The target was the hydrogenase maturation factor HypA, from Chloroflexota.

Target sequence: MSLGRIFSTWYNGAMHELAITQHLLDLTLAHARAAQARKVTHLYLVIGQLSSIVDDSVQFYWEQIARGTLAADAQLHFRRVPAWLQCQGCGAETPLDAQADFRCPVCKSPAVQVVGGDEFRLESIEVE

Starting minibinder: MRRIPVNETLFSPGAEFRAEHGGMSVEELEELLEEAERAEPEVDSGFYSENEVLRFKLFKLLAQQFFDRKRAEQQ

Structure prediction before any mutation:
């Protein structure tokens, strides 16, 4: 399996950001309508350090697909958050860096989890 | 002006890995891990960005964890 197959399998798909932005719009409108809002003014988004999502790409697709909706003029706010390595062996939580081998730096265990900043999520919206 | 909490995930590497690879056998996952190990020297060559390297290593971690869990389910 080539490196390109590994990267493209789940992380760098070409249509990924459009589909995610459509999901974001659907979610935003569902919550806005449930709140009986007439307009969505702000979205507060969190992008994890390990997310392949590019905020400029989300902004670009949003401007196209949000037209004619309650959210057409909404301002998108992106907050990038770090990811941490949590050791299942000793419980240590340590930041990631480019030289990470995904082993606990305290006990060298490979039994680790990535926690925090591995997601892209909608935190909240503001409405009128 | 009202702020409405949502707190919903639009994308998660773990969930995406499970959706793409959840049907793989233990043997298929083992093969995937072997391919990833063969690719790792190229990833560590300095050619790829910091985030690309981290995403590859996250892929390896998820694959290893899923393999271990699936193997344990067969015991």
């Amino acid at each position: 399996m080539s490196l390109g197959r590994i990267f493209s399998t789940w992380y760098n798909g070409a249509m990924h950001e459009l589909a995610i932005t459509q999901h974001l719009l659907d979610l935003t409108l569902a919550h806005a309508r449930a709140a009986q809002a007439r307009k969505v003014t702000h979205l507060y988004l969190v992008i994890g350090q390990l997310s392949s999502i590019v905020d400029d790409s989300v902004q670009f697709y949003w401007e196209q697909i949000a037209r004619g909706t309650l959210a057409a003029d909404a301002q998108l706010h992106f907050r990038r958050v770090p990811a941490w390595l949590q050791c299942q062996g000793c419980g240590a939580e340590t930041p990631l860096d480019a030289q990470a081998d995904f082993r606990c730096p305290v006990c060298k265990s490979p039994a680790v989890q990535v926690v925090g900043g591995d997601e892209f999520r909608l935190e909240s919206i503001e409405v009128e | 002006m009202r702020r409405i909490p949502v707190n919903e995930t639009l994308f998660s590497p773990g969930a995406e890995f499970r959706a793409e690879h959840g049907g793989m056998s233990v043997e298929e996952l083992e093969e995937l891990l072997e391919e990833a190990e063969r690719a790792e020297p190229e990833v560590d060559s300095g050619f790829y960005s910091e985030n690309e390297v981290l995403r590859f290593k996250l892929f390896k971690l998820l694959a290893q964890q899923f393999f271990d869990r699936k193997r344990a389910e067969q015991q």

All structures and outcomes here were computed rather than measured, with each effect judged by comparing the scores of predicted interfaces.

## Step 1: Position 20

We began in the binder's first helix with p.Glu20Asp, which was level with the parent by the score. Glutamate had rested against target Thr9, whereas the shorter aspartate made no lasting contact. That touch apparently mattered little, and the starting design remained the parent.

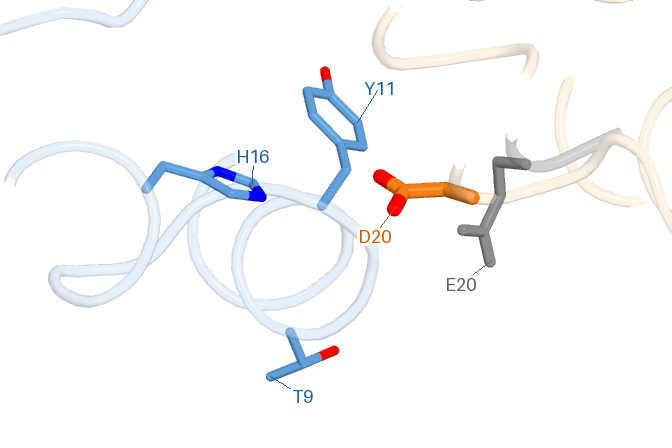
Binder p.Glu20Asp with target Thr9, Tyr11 and His16; in close-ups the old side chain is gray, the new one orange and target residues blue. Only one of the repeated predictions is pictured each time, with dashes for its possible hydrogen bonds; the text counts only contacts that most of the models share.

## Step 2: Position 10

Next came p.Leu10Glu in the second strand, far inferior by the score and discarded. Leucine had nestled among target His23, Leu24, Phe120 and Arg121, pairing its backbone with Phe120. With glutamate, the binder could not be placed reliably. The likely reason was the cost of burying a charge in a largely nonpolar site.

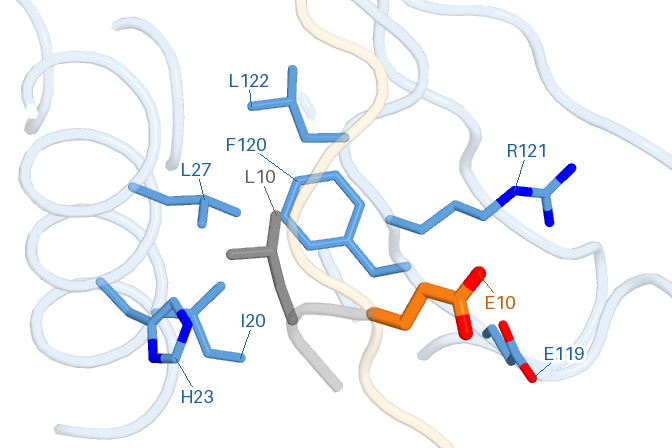
Binder p.Leu10Glu, laid onto the parent's pose, with target Ile20, His23, Leu27 and Phe120.

## Step 3: Position 11

One residue along, p.Phe11Tyr was far superior by the score. Tyrosine kept phenylalanine's contacts with target His16 and Ile20 and its backbone hydrogen bond to Phe120, while also reaching Ser51 and Ile53. Binder Pro13 met target Ser51 too. The hydroxyl plausibly extended the ring toward a more polar edge of the site, and this design became the parent.

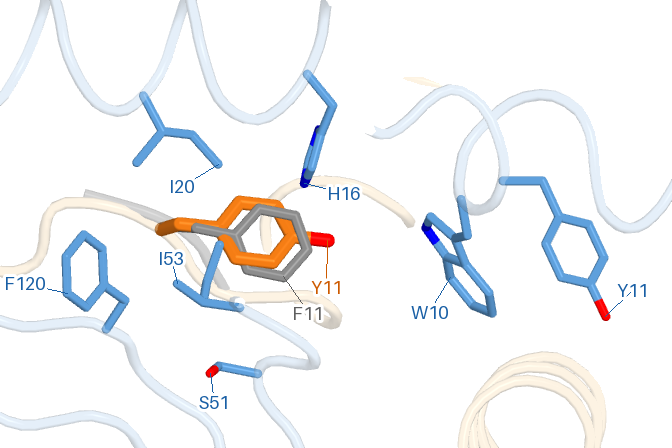
Binder p.Phe11Tyr among target His16, Ile20, Ser51, Ile53 and Phe120.

## Step 4: Position 40

In the second helix, p.Glu40Lys left the score about unchanged. Glutamate had sat near the similarly charged target Asp101, so you might have expected a charge reversal to help. But lysine found no steady partner, and binder Lys57 lost its salt bridge to that aspartate, perhaps cancelling any benefit. The parent stayed.

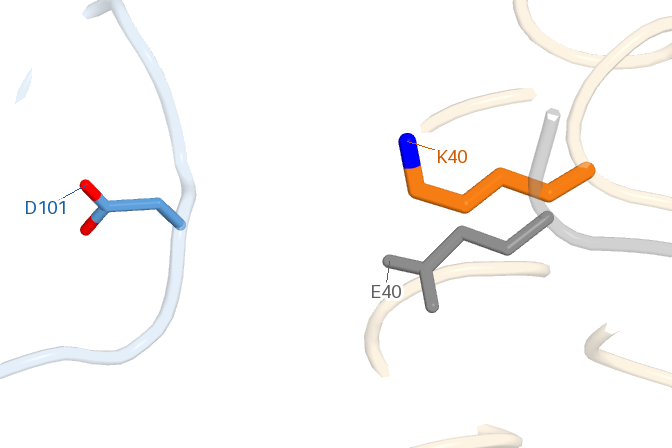
Binder p.Glu40Lys with target Asp101.

## Step 5: Position 52

The replacement p.Glu52Phe, in the third helix, proved inferior by the score and was dropped. Both side chains lay against target Tyr11. Nearby, however, binder Leu54, Arg55 and Lys57 lost contacts with target Phe102, Trp10 and Asp101, respectively, suggesting that the ring disturbed how the helix sat.

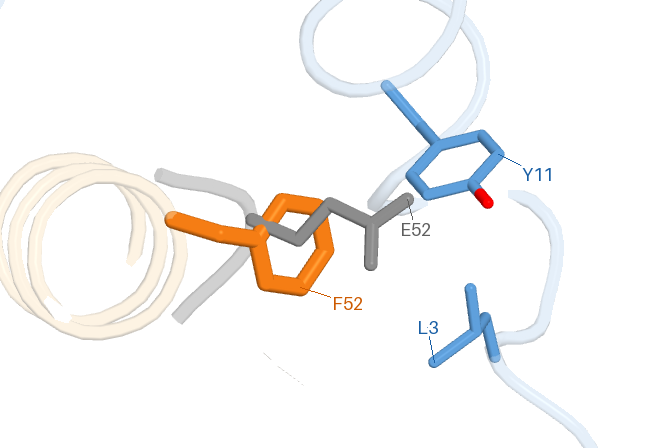
Binder p.Glu52Phe with target Leu3 and Tyr11.

## Step 6: Positions 52 and 62

In the same helix, p.Glu52Arg with p.Leu62Phe was inferior by the score. Arginine still met target Tyr11, and phenylalanine only grazed target Trp10, where leucine had made no steady contact. These contacts did not explain the decline, and neither replacement could be blamed alone. Both were left behind.

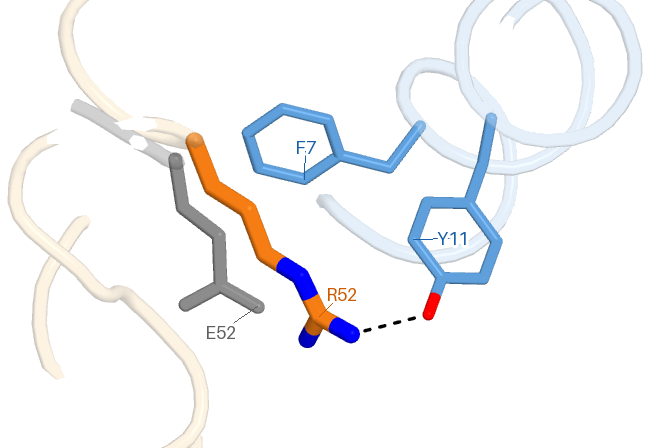
Binder p.Glu52Arg with target Phe7 and Tyr11.

## Step 7: Positions 6 and 8

Here p.Val6Thr, between the strands, joined p.Glu8Gln in the second strand, and the pair tied with the parent by the score. Threonine gave up valine's packing against target Leu27 and Ser124 but added hydrogen bonds to the target backbone from Leu122 to Ser124, possibly an even trade. Glutamine reproduced glutamate's contacts, including the hydrogen bond to target His31. Neither was kept.

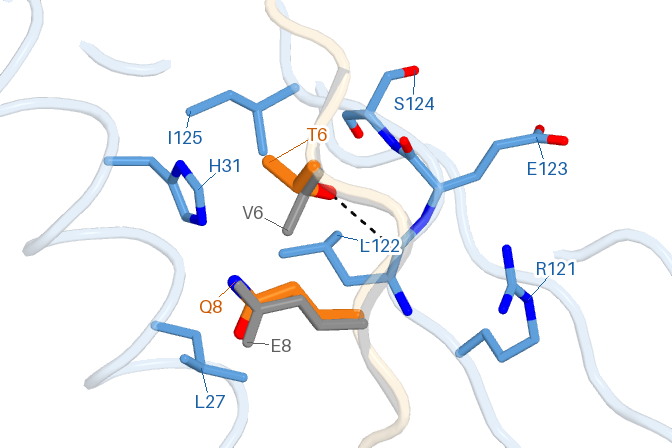
Binder p.Val6Thr and p.Glu8Gln with target Leu27, His31 and Leu122 through Ser124.

## Step 8: Positions 2 and 58

Together, p.Arg2Ile in the first strand and p.Leu58Tyr in the third helix were superior by the score, giving a new parent. Isoleucine retained only arginine's backbone pairing with target Val127, losing the packing there and a hydrogen bond to Ala35.

Binder Leu58 had touched just target Leu50; tyrosine also reached Phe102 and Val114 and hydrogen-bonded to Asp118. Binder Ser12 and Gly14 gained bonds to that aspartate as well. A ring with a polar tip seemed well suited to this mixed surface, although neither replacement was tested alone.

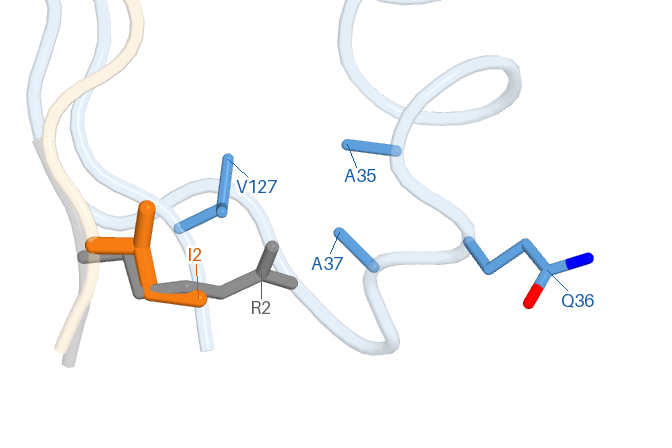
Binder p.Arg2Ile with target Ala35, Gln36, Ala37 and Val127.

## Step 9: Position 9

Back in the second strand, p.Thr9Val made no real difference by the score. Lacking threonine's hydroxyl, valine lost the hydrogen bond to target Glu119, but lay against both Glu119 and Arg121. Binder Ser12 also lost its bonds to target Asp118. These polar contacts seemed dispensable here, and the parent was retained.

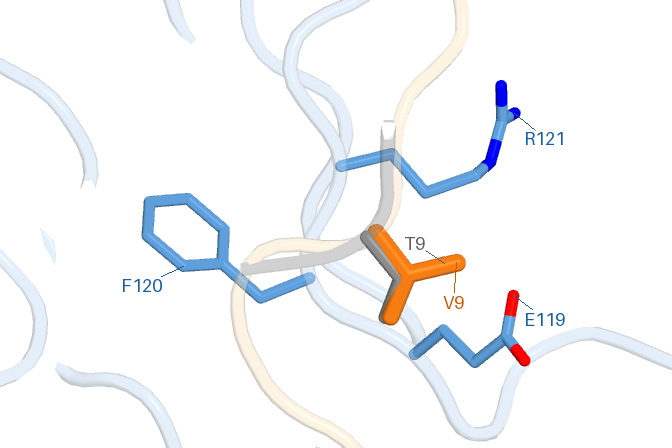
Binder p.Thr9Val with target Glu119, Phe120 and Arg121.

## Step 10: Positions 9 and 13

Combining p.Thr9Lys with p.Pro13Asn, at the start of the first helix, gave a design comparable to the parent by the score. Lysine touched target Glu119 without threonine's hydrogen bond. Asparagine kept proline's contacts with target Ser51 and Asp118 and added hydrogen bonds to Leu50, Ser52 and Asp118. Bonds to target His23 and His31 disappeared elsewhere, perhaps offsetting the gains. The pair was not carried forward.

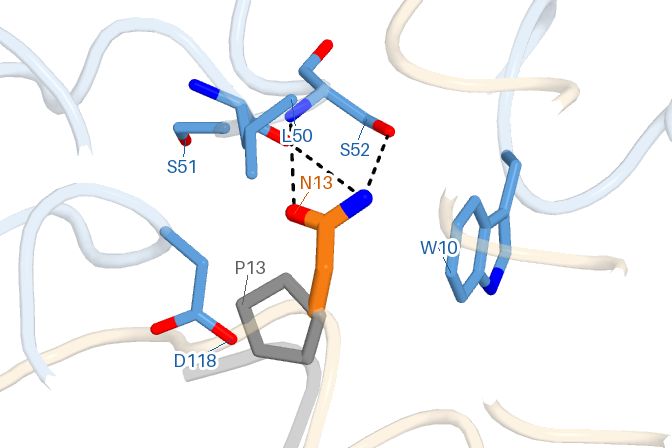
Binder p.Pro13Asn with target Trp10, Leu50, Ser51, Ser52 and Asp118.

## Step 11: Positions 9 and 17

Then p.Thr9Val returned alongside p.Phe17Arg in the first helix, and the result was far inferior by the score. Valine still touched target Glu119, and arginine, like phenylalanine, lay against target Trp10. Remember that valine alone had been neutral, which pointed to arginine or the combination. A charged side chain was probably a poor substitute for an aromatic ring beside tryptophan. The parent stood.

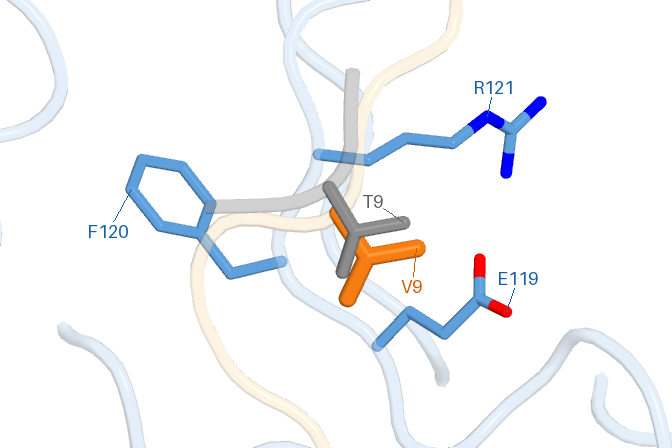
Binder p.Thr9Val shown with target Glu119 through Arg121.

## Step 12: Positions 3 and 13

With p.Arg3Lys in the first strand and p.Pro13Ala, the score hardly moved, and neither was adopted. Lysine preserved arginine's packing against target Tyr44, Ser124 and Glu126, though not its hydrogen bond to Ser124. Alanine lost proline's contact with target Ser51 but bonded to the Asp118 backbone, plausibly through the amide hydrogen that proline lacks.

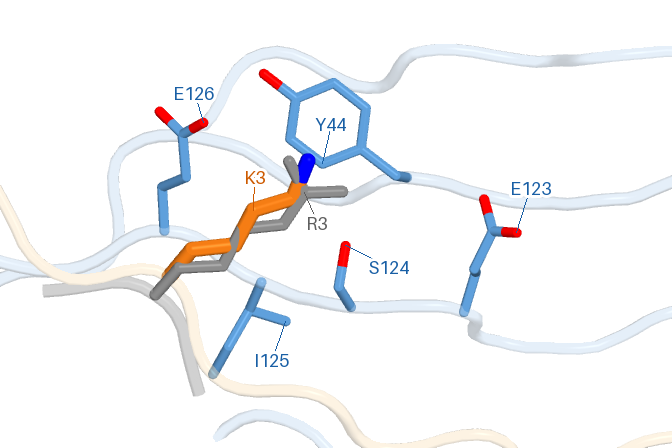
Binder p.Arg3Lys with target Tyr44, Ser124 and Glu126.

## Step 13: Positions 12 and 59

The loop replacement p.Ser12Asp, with p.Phe59Val in the third helix, came out inferior by the score and was set aside. Serine had hydrogen-bonded to target Asp118; aspartate instead put a negative charge beside both Asp118 and Glu119. Valine kept phenylalanine's contact with target Trp10 and added target Tyr11. Repulsion was a reasonable explanation, but losing the large ring could also have contributed.

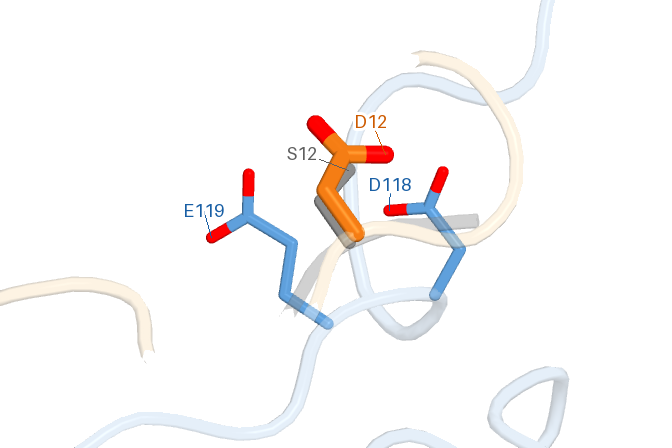
Binder p.Ser12Asp with target Asp118 and Glu119.

## Step 14: Position 16

By the score, p.Glu16Arg in the first helix was on a par with the parent, which stayed in place. Glutamate had only brushed target Asn12, while arginine leaned on target His16 and hydrogen-bonded to it. Binder Ser12 and Pro13 meanwhile lost contacts with target Asp118, so one gain may have been paid for nearby.

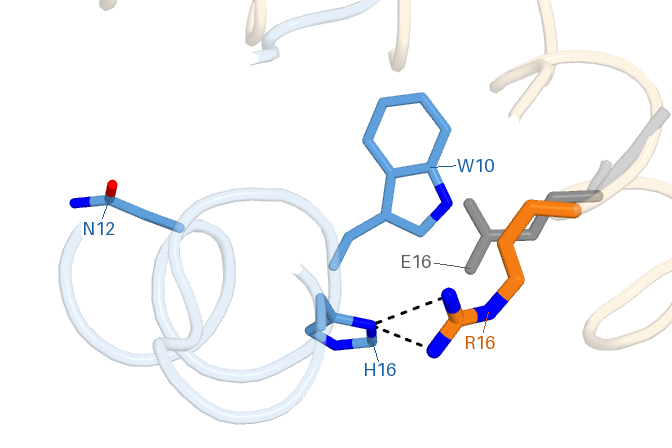
Binder p.Glu16Arg with target Trp10, Asn12 and His16.

## Step 15: Positions 9 and 15

Pairing p.Thr9Tyr with p.Ala15Asn in the first helix was inferior by the score. Tyrosine lay against target Glu119 and Arg121 without threonine's hydrogen bond, much as the tolerated valine had. Binder position 15 made no steady contact either way. Binder His21 and Leu32 lost contacts with target Trp10, which may have mattered, but the cause remained unclear. Both replacements were dropped.

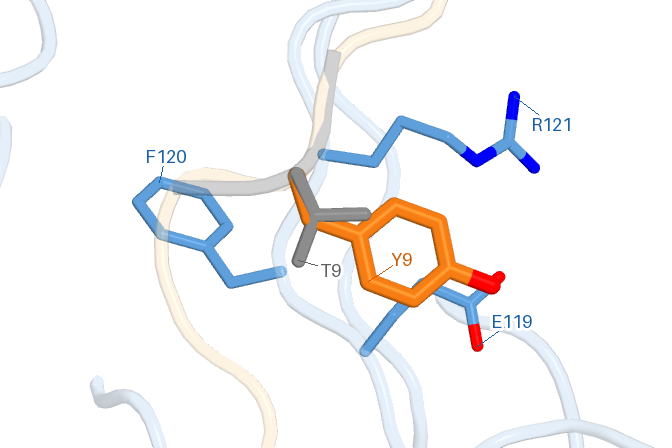
Binder p.Thr9Tyr with target Glu119, Phe120 and Arg121.

## Step 16: Positions 1 and 65

The design carrying p.Met1Gln at the amino terminus and p.Gln65Ile in the third helix was superior by the score and became the parent. Methionine had rested on target Glu126, whereas glutamine touched and hydrogen-bonded to target Thr41. Isoleucine gave up a hydrogen bond to the backbone of target Val112 and merely skimmed that residue. Elsewhere, binder Asn51 and Arg55 gained contacts with target Ser52, while binder Phe17 left target Trp10. The gains presumably outweighed the losses, but the credit could not be divided.

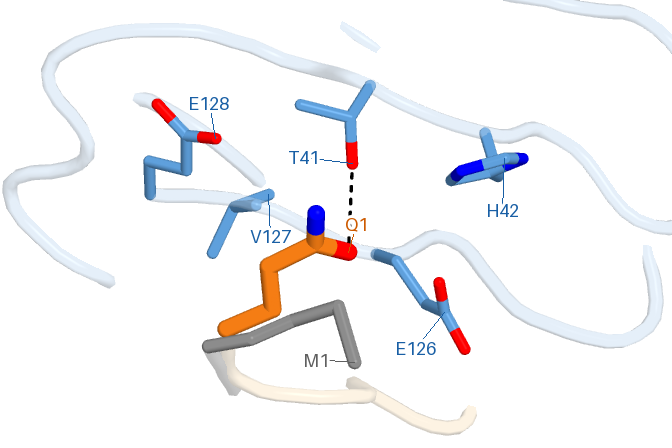
Binder p.Met1Gln with target Thr41, His42, Glu126 and Glu128.

## Step 17: Positions 11 and 51

The replacements p.Tyr11Leu in the second strand and p.Asn51His in the third helix were together inferior by the score, and were not kept. Leucine held tyrosine's contacts with target Ile20, Ile53 and Phe120 but lost His16. Histidine scarcely reached target Ser52, whose backbone asparagine had hydrogen-bonded. Either loss could have been responsible.

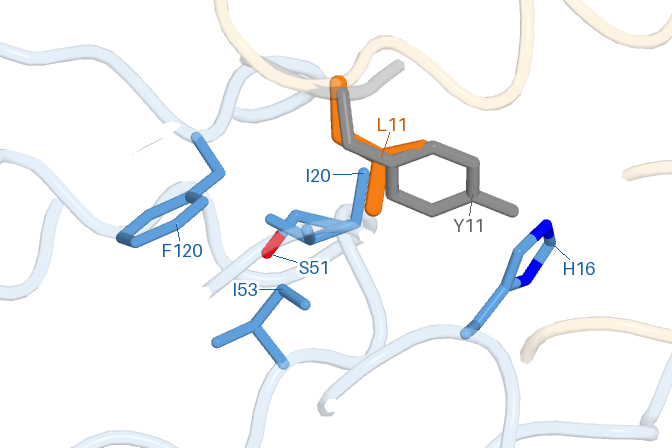
Binder p.Tyr11Leu with target His16, Ile20, Ser51, Ile53 and Phe120.

## What the predictions favored

The best design came from step 16 and carried p.Met1Gln, p.Arg2Ile, p.Phe11Tyr, p.Leu58Tyr and p.Gln65Ile. It was far superior to the start by the score, with a confidently predicted interface.

Final sequence: QIRIPVNETLYSPGAEFRAEHGGMSVEELEELLEEAERAEPEVDSGFYSENEVLRFKYFKLLAQIFFDRKRAEQQ

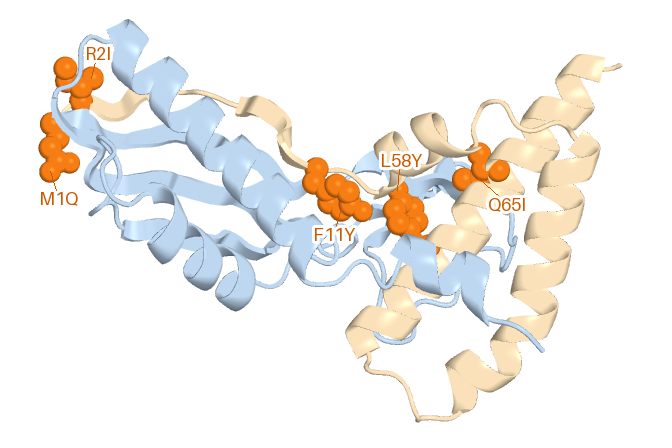
The whole final complex, with the target pale blue, the binder pale orange and side chains that differ from the start as orange spheres.

So what did this target want? The predictions favored a binder whose strands paired, backbone to backbone, with the target from Phe120 to Val127. Along them, they favored a nonpolar leucine at binder position 10 and tyrosine at 11, the only improvement traced to a single replacement.

The third helix covered target Trp10, Leu50 and Phe102, with binder Tyr58 joining nonpolar packing to a hydrogen bond with target Asp118. Support for that tyrosine came only from paired replacements, as did support for binder Gln1 and Asn51, an uncharged Ser12, and aromatic rings at 17 and 59.

The predictions argued against an acid at binder position 10 and phenylalanine at 52 and, less directly, against arginine at 17 and an acid at 12, beside target Asp118 and Glu119. Additional hydrogen bonds from binder positions 6, 13 and 16 came with no net gain. What the predictions favored most clearly was a side chain that preserved existing nonpolar packing and extended it with a polar tip.